# Side-chain swaps in a nanobody directed at an archaeal UPF0235 protein

The target is the archaeal UPF0235 protein GKB99_04750. Its site combines helical phenylalanines with hydrophobic and charged residues on nearby strands and loops.

Target sequence: MKVINVRVVTNAKKNDISEEMGQIKVHLKAQAVGGKANKALIELLAKFFNVKKSDVKIIRGERSREKTIEVDIGDDYTANAEKARTYRPDSKL

Starting nanobody (VHH) sequence: QVQLQESGGGLVQAGGSLRLSCTVSGRTSSRGALGWFRQAAGKGREFVAAMRLRNGNTYHTDSVKGRFTISKDSAKNTMYLQMNSLKPEDTAVYYCAHSPVRGRPGLLALYDNWGQGTQVTVSS

Predicted starting complex, target first:
């Protein structure tokens, strides 16, 4: 299990993940309405961590911009290795 | 659980070299990374270099590219940071760390397991 704290900004120009002094900041195009932002957050984080959407849960702050996320990463989740290679975001470091 | 122990720090003159070691015990995540971070006095912890465990790809912050090289000896479960052409601004406590998740290997919040740190001091 990996637990992260994120700050969410809705109605952004693009979906994006960044870090400021050890805090993960997530920009979402989705609106903070009818659970749309939370659904978009889960989808973006699942893609970012290369896990299934069911592996990503909001465990605190579901109605807050400050959220606690639990990611089930299990050592046996190597099925997404192909996506990991194509996700060379590391070139932006 | 993953445990990490650094060694190889010390005092060195500017232009000199040091090789840091990080002994890794426990199970690492194949989707994760091993990384080096550093913290200068009065500053936050900053990314230095990392290696993605799945494919061995390496990443370095701009200020150390061409001078520092990250490598791993899987038989010894040891990661290294070869530091050449050292400058006084490289003076810091150096930490090795493990991230169990994929993501950008320079993101501090992704690293769960940390060593105790080893001091590197570069005199002018």
């Amino acid at each position: 299990m990996k637990v992260i704290n994120v700050r969410v900004v809705t109605n952004a120009k693009k979906n994006d993940i960044s870090e400021e002094m050890g805090q993960i900041k997530v920009h979402l195009k989705a609106q903070a309405v009818g659970g749309k932002a939370n659904k978009a957050l889960i989808e973006l984080l699942a893609k970012f961590f290369n896990v299934k959407k069911s592996d990503v849960k909001i465990i605190r702050g579901e109605r807050s911009r400050e959220k606690t996320i639990e990611v089930d990463i299990g050592d046996d989740y190597t099925a997404n290795a192909e996506k990991a290679r194509t996700y060379r975001p590391d070139s932006k470091l | 659980q993953v445990q990490l122990q650094e060694s190889g720090g010390g005092l060195v003159q500017a232009g000199g070299s040091l090789r840091l070691s990080c002994t890794v015990s426990g199970r690492t995540s194949s989707r994760g990374a091993l990384g080096w971070f550093r913290q200068a006095a009065g500053k936050g912890r900053e990314f230095v270099a990392a290696m993605r465990l799945r494919n061995g790809n390496t990443y370095h912050t701009d200020s150390v590219k061409g001078r520092f090289t990250i490598s791993k000896d899987s038989a010894k479960n040891t990661m290294y940071l070869q530091m050449n052409s050292l400058k006084p601004e490289d003076t810091a406590v150096y930490y090795c760390a493990h991230s169990p998740v994929r993501g950008r290997p320079g993101l501090l919040a992704l690293y769960d397991n940390w060593g105790q740190g080893t001091q590197v001091t570069v005199s002018s």

Numbering is sequential along each chain, not by an antibody scheme. Initially, the binder's CDR3 loop supplies most contacts, covering target F48, F49, I24 and I73 and making polar bonds with target K2, I17 and E19. All structures are predicted, and the outcomes are computed from them rather than measured.

## S to F at position 29

Binder S29, in CDR1, has no consistent target contact. With phenylalanine in place, the target is predicted to be engaged worse than by the starting design, which remains the running best. The variant cannot be placed reliably on the target, so contacts offer no explanation.

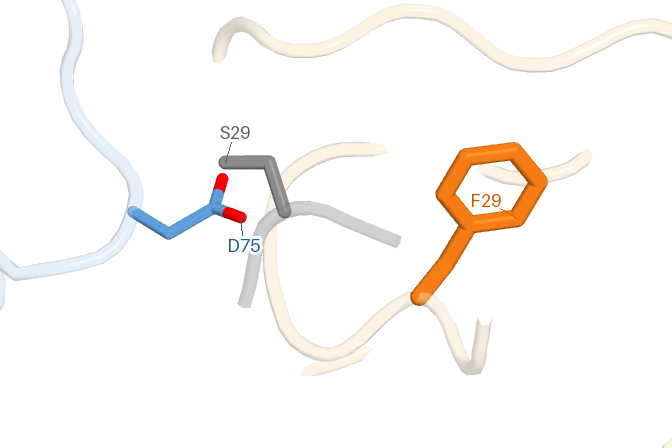
S (gray) to F (orange) at position 29, overlaid on the earlier pose, with target D75 (blue). Each close-up shows one of several predicted models, with close polar atoms joined by dashes; the text counts only contacts that most of the models share.

## R to N at position 31

Binder R31, in CDR1, grazes target F49, N50, V51 and I73. For the asparagine variant, we'd expect binding on par with the running best's, and the swap is not kept. The binder shifts and N31 brushes target D76, suggesting that the arginine's light contacts contribute little.

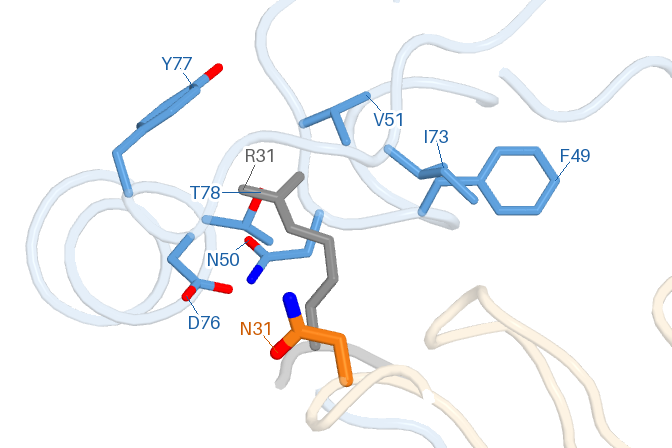
R to N at position 31, with target residues including F49, N50, I73 and D76.

## R to Y at position 102

Binder R102, in CDR3, rests against target N50. For the tyrosine variant, the predicted strength of binding grows, making it the running best. In a shifted pose, Y102 only skims target F48 and F49, while binder R31 approaches the like-charged target R85. These contacts do not explain the gain.

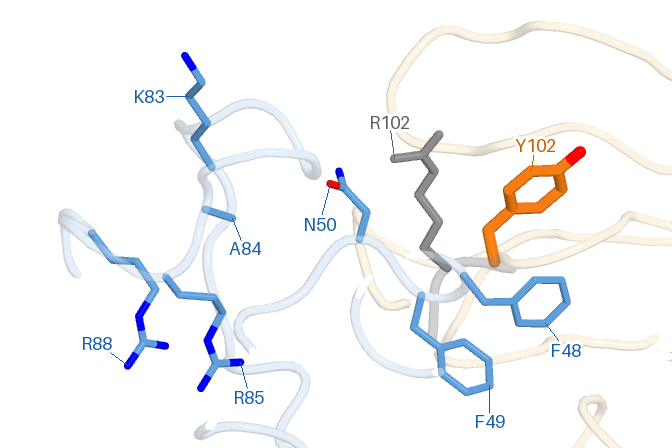
R to Y at position 102, with target residues including F48, F49, N50 and R85.

## Y to I at position 102

Isoleucine replaces the tyrosine that skims target F48 and F49. In the model, this variant seems to bind about as strongly as the running best, so Y102 stays. I102 makes the same light contacts, and a shift separates binder R31 from target R85. An uncharged, largely hydrophobic side chain may be sufficient here.

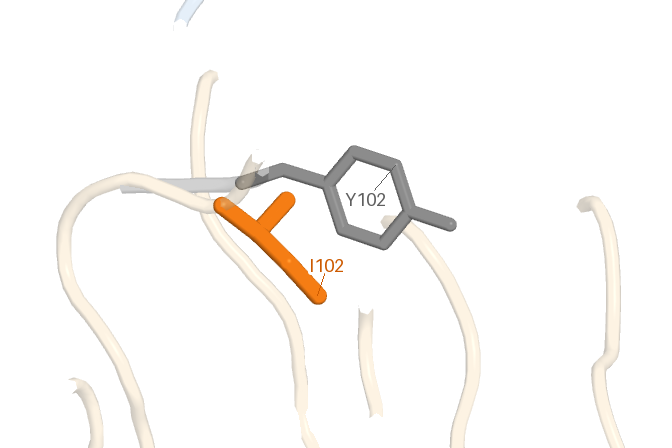
Y to I at position 102, with the old binder overlaid on the new pose and no target residue close enough to draw.

## R to A at position 31

Binder R31 now hydrogen-bonds to the backbone of target N50 and I73 and lies against target R85. With alanine, the binder's modelled hold is essentially unchanged, and R31 stays. A31 has no lasting contact, but in the shifted pose binder R27 meets target Y77 and binder T28 pairs backbones with target T78. These gains, plus relief of charge repulsion, may offset the lost bonds.

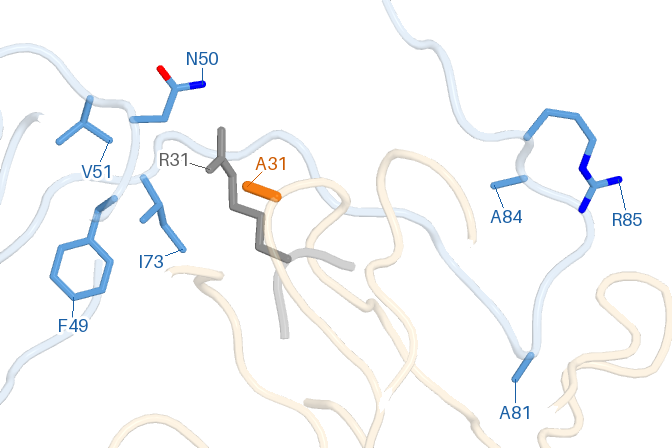
R to A at position 31, with target residues including N50, I73 and R85.

## G to S at position 106

Binder G106, in CDR3, lightly touches target E19. Serine is predicted to be an improvement and is carried forward. S106 touches E19 just as lightly, but binder Y102 gains a hydrogen bond to the backbone of target R88. Binder L110 trades its backbone bond to target K2 for packing against target F48. A small side chain may help indirectly by limiting the flexibility that glycine allows.

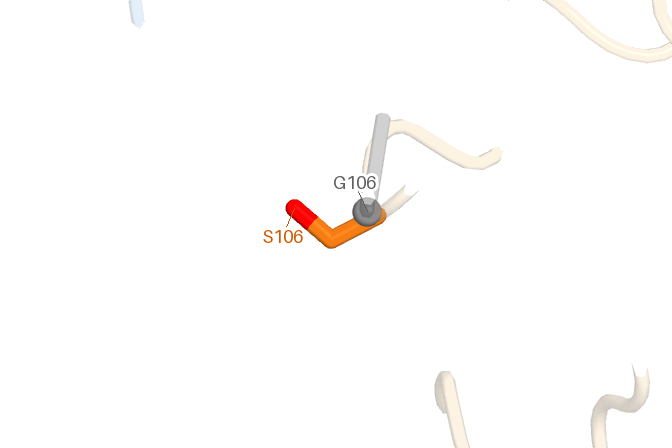
G to S at position 106, with no target residue near enough to show.

## R to I at position 104

Binder R104, in CDR3, hydrogen-bonds to the backbone of target I17 and leans on target F48. With isoleucine in place, predicted engagement is far worse than the running best's, and the swap is dropped. I104 loses the I17 bond and lies against target F48, A84 and Y87, while binder Y102 loses its bond to target R88. The branched, hydrophobic side chain may draw the loop into a less favorable pose.

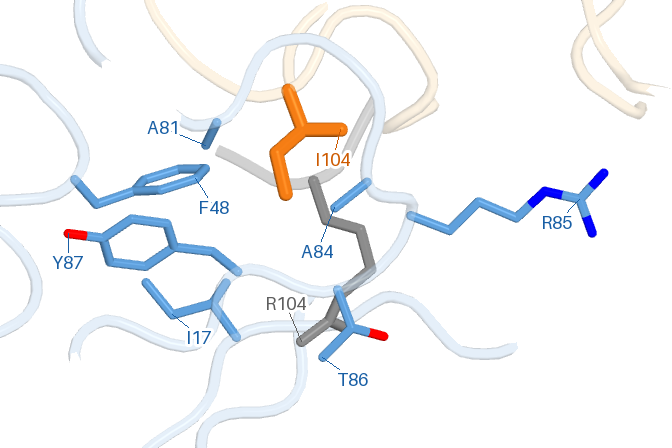
R to I at position 104, with target residues including I17, F48, A84 and Y87.

## S to H at position 29 and R to D at position 104

Binder S29 still lacks a steady partner, while R104 contacts target I17 and F48. For this double variant, we'd expect stronger binding than the running best's, and both swaps are kept.

The pose shifts, and H29 hydrogen-bonds to the backbone of target I73 and G74 while nestling against I73, D76 and Y77. Binder D104 retains contact with target F48 but not I17. Histidine's ability both to pack and to hydrogen-bond plausibly suits this target loop, although neither swap can be credited alone.

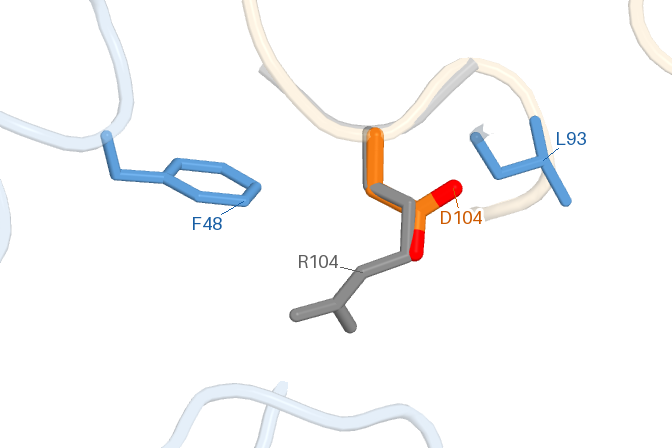
R to D at position 104, with target F48 and L93 and the old binder overlaid on the new pose.

## G to S at position 26

The backbone of binder G26, in CDR1, hydrogen-bonds to target N80. For the serine variant, the computed strength of binding persists, and G26 stays. S26 has no stable contact, which suggests that the N80 bond is dispensable.

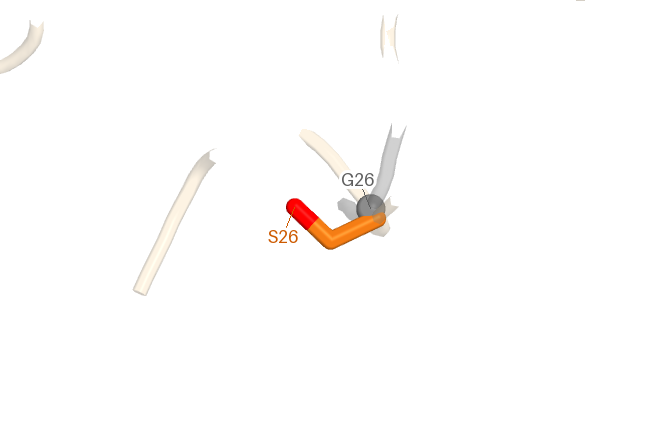
G to S at position 26, with no target residue close enough to draw.

## S to N at position 30 and G to T at position 103

Binder S30, in CDR1, hydrogen-bonds to the backbone and side chain of target D76, while binder G103, in CDR3, grazes target F48. With both swaps, the predicted hold loosens greatly, and neither is kept.

N30 preserves the D76 bonds and adds one to target T78, and T103 presses against target F48 and F49. The binder shifts, and its Y59 leaves target S91, K92 and L93. Threonine may distort a turn that needs glycine, but the swaps' effects cannot be separated.

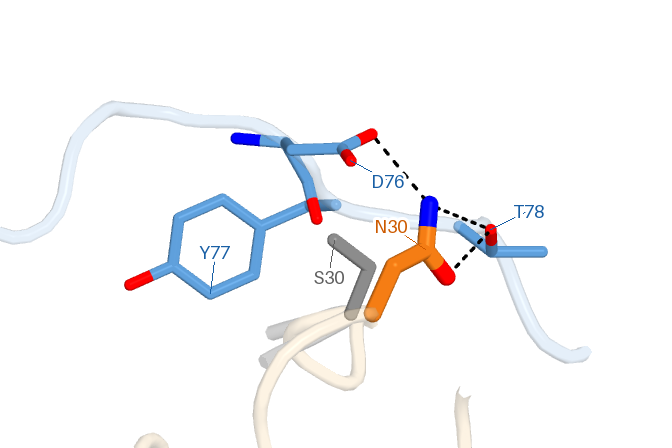
S to N at position 30, with target D76, Y77 and T78.

## T to N at position 28

Binder T28, in CDR1, shares a backbone hydrogen bond with target T78. Asparagine is a predicted setback and is discarded. N28 merely brushes target D75 and D76. In the shifted pose, binder H29 loses packing against target I73 and D76, and binder S30 loses a bond to D76. Threonine's preference for an extended backbone may keep this stretch aligned.

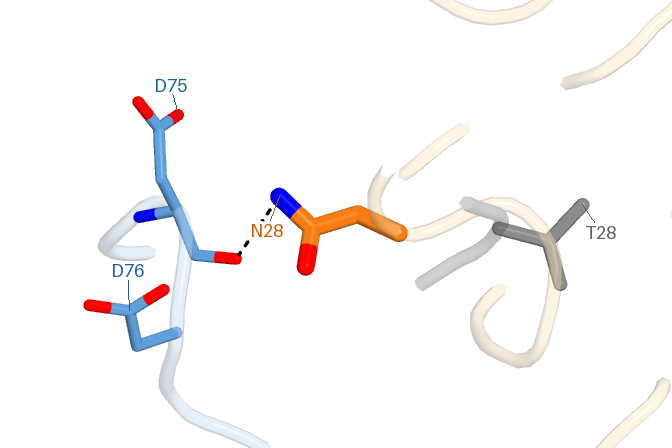
T to N at position 28, with target D75 and D76 and the old binder overlaid on the new pose.

## S to Y at position 106

Binder S106 makes glancing contact with target E19 and L93. With tyrosine in place, modelled engagement is far worse than the running best's, so serine stays. Y106 still only grazes E19, and binder Y59 loses contact with target S91. Such small changes hardly explain the drop, though the loop may accommodate a bulky ring poorly.

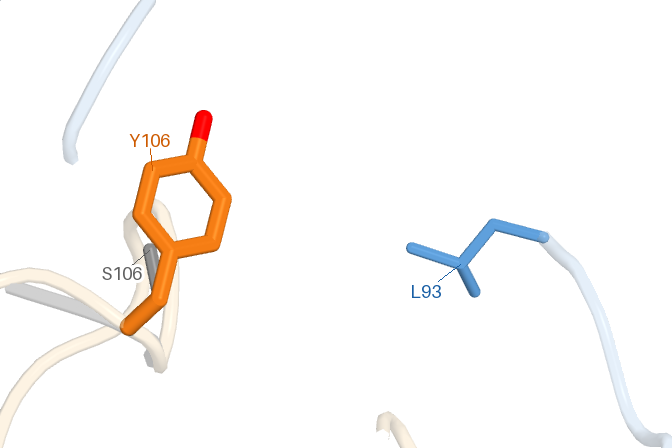
S to Y at position 106, with target L93.

## S to Y at position 30 and V to Y at position 101

Binder S30 bonds to target D76, and binder V101, in CDR3, sits against target K2, F49 and I73. For this variant, we'd expect binding far weaker than the running best's, and both swaps are dropped. No reliable pose emerges. Tyrosine may overfill the space that valine occupies, but either swap could be responsible.

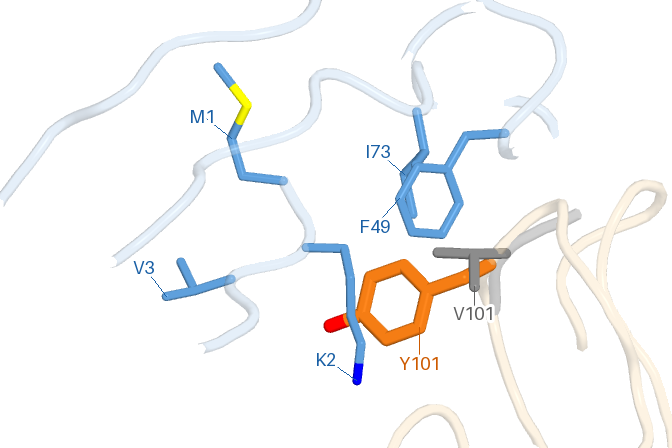
V to Y at position 101, overlaid on the earlier pose, with target residues including K2, F49 and I73.

## S to H at position 30 and M to Y at position 51

Binder S30 bonds to target D76, while binder M51, in CDR2, lies against target Y87. In the model, this variant seems to bind about as strongly as the running best, and it is not adopted. H30 keeps the D76 bonds, Y51 has no regular contact, and a shift takes binder Y59 off target S91, K92 and L93. Contacts with the target's tail may therefore matter little.

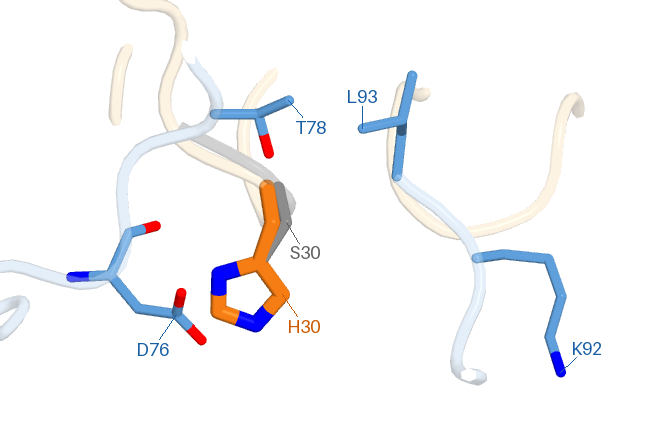
S to H at position 30, with target D76, T78, K92 and L93 and the old binder overlaid on the new pose.

## L to F at position 107

Binder L107, in CDR3, rests against target E19. For the phenylalanine variant, the predicted strength of binding grows, and it becomes the running best. F107 spreads across target I17, S18, E19, I24 and F48, so the broad ring probably fills the space between strands and helix more fully. As the pose adjusts, binder G103 gains a backbone bond with target F48, binder R27 reaches target A79, and binder Y59 leaves the tail.

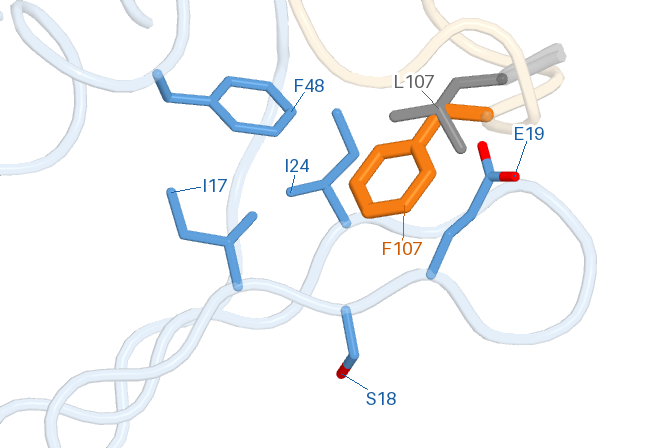
L to F at position 107, with target I17, S18, E19, I24 and F48.

## G to M at position 103

Binder G103 now pairs backbones with target F48. With methionine, the computed hold loosens sharply, so glycine stays. M103 lies against target F48 and F49 without that bond. In the altered pose, binder V101 loses target K2 and binder Y102 loses target F49. As the earlier threonine-containing variant also suggests, a side chain here may disrupt the loop's close fit.

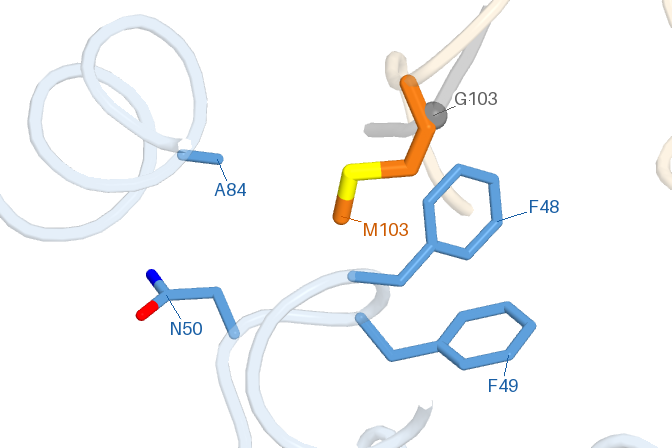
G to M at position 103, with target F48, F49, N50 and A84 and the old binder overlaid on the new pose.

## Y to F at position 102 and S to D at position 106

Binder Y102 now sits against target F49 and N50, and binder S106 grazes target E19. The pair of swaps is a predicted setback and is not kept. F102 retains the tyrosine's packing and D106 brushes target E19 and K92, but the shifted CDR1 loses contacts with target T78, A79 and N80. Repulsion between D106 and target E19 is plausible, though the missing hydroxyl could also contribute.

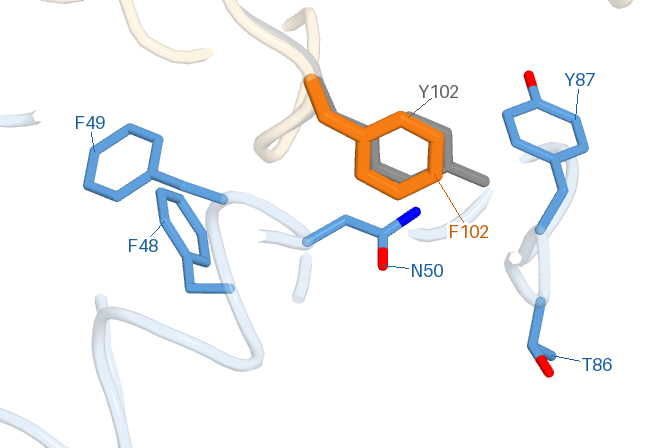
Y to F at position 102, with target residues including F49 and N50 and the old binder overlaid on the new pose.

## R to A at position 27 and F to R at position 107

Binder R27, in CDR1, lies along target Y77, T78 and A79, while binder F107 covers the patch around target I17, I24 and F48. With both swaps in place, predicted engagement is far worse than the running best's, and neither is kept. The variant has no dependable pose. Placing a charge against a largely hydrophobic patch is probably costly, but so may be the loss of R27's packing.

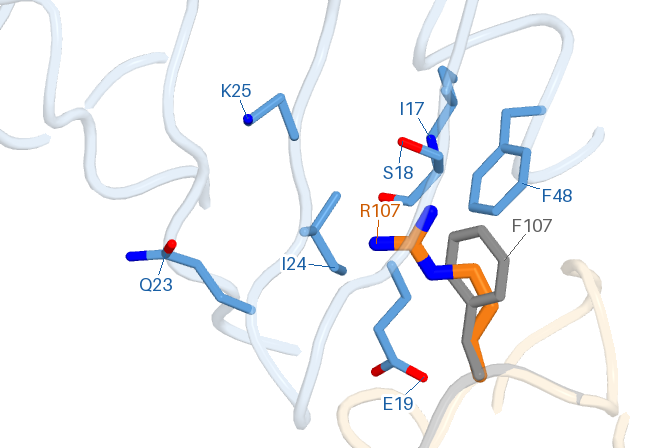
F to R at position 107, overlaid on the earlier pose, with target residues including I17, E19, I24 and F48.

## The final design and what the target wants

The best design overall carries S to H at position 29, R to Y at position 102, R to D at position 104, G to S at position 106 and L to F at position 107. It is predicted to bind far better than the starting design, and its interface is modelled with confidence.

Final sequence: QVQLQESGGGLVQAGGSLRLSCTVSGRTHSRGALGWFRQAAGKGREFVAAMRLRNGNTYHTDSVKGRFTISKDSAKNTMYLQMNSLKPEDTAVYYCAHSPVYGDPSFLALYDNWGQGTQVTVSS

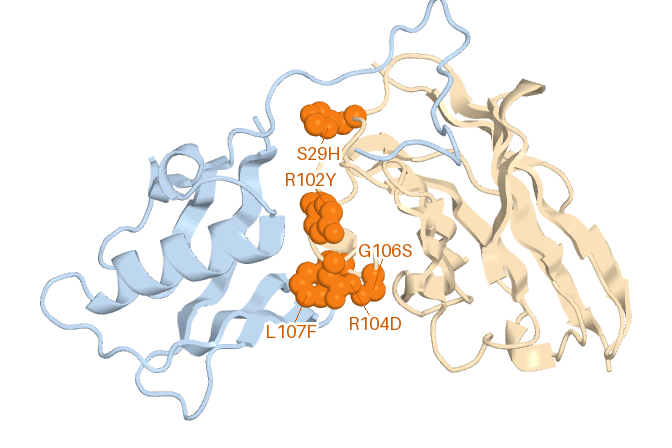
The final complex, with the target pale blue, the binder pale orange and the changed side chains as orange spheres.

The predictions favor a CDR3 that covers the target's hydrophobic surface. That means phenylalanine at binder position 107 against target I17, I24 and F48, compact V101 against target F49 and I73, and an uncharged residue such as tyrosine or isoleucine at 102. Glycine at 103 and a small serine at 106 appear to support the loop's shape. Binder L108, A109, L110 and D112, never varied, add packing, backbone bonds to target E19 and K2, and a salt bridge to K2.

In CDR1, the predictions favor hydrogen bonding along the target loop from I73 to T78, with threonine at binder position 28, histidine at 29 (tested only alongside D104) and a polar residue such as serine at 30. Positions 26 and 31 appear more tolerant.

They disfavor methionine at 103, isoleucine at 104, tyrosine at 106, phenylalanine at 29 and asparagine at 28. Tyrosine at 101, threonine at 103, aspartate at 106 and arginine at 107 are also suspect, though each appears only in a double swap.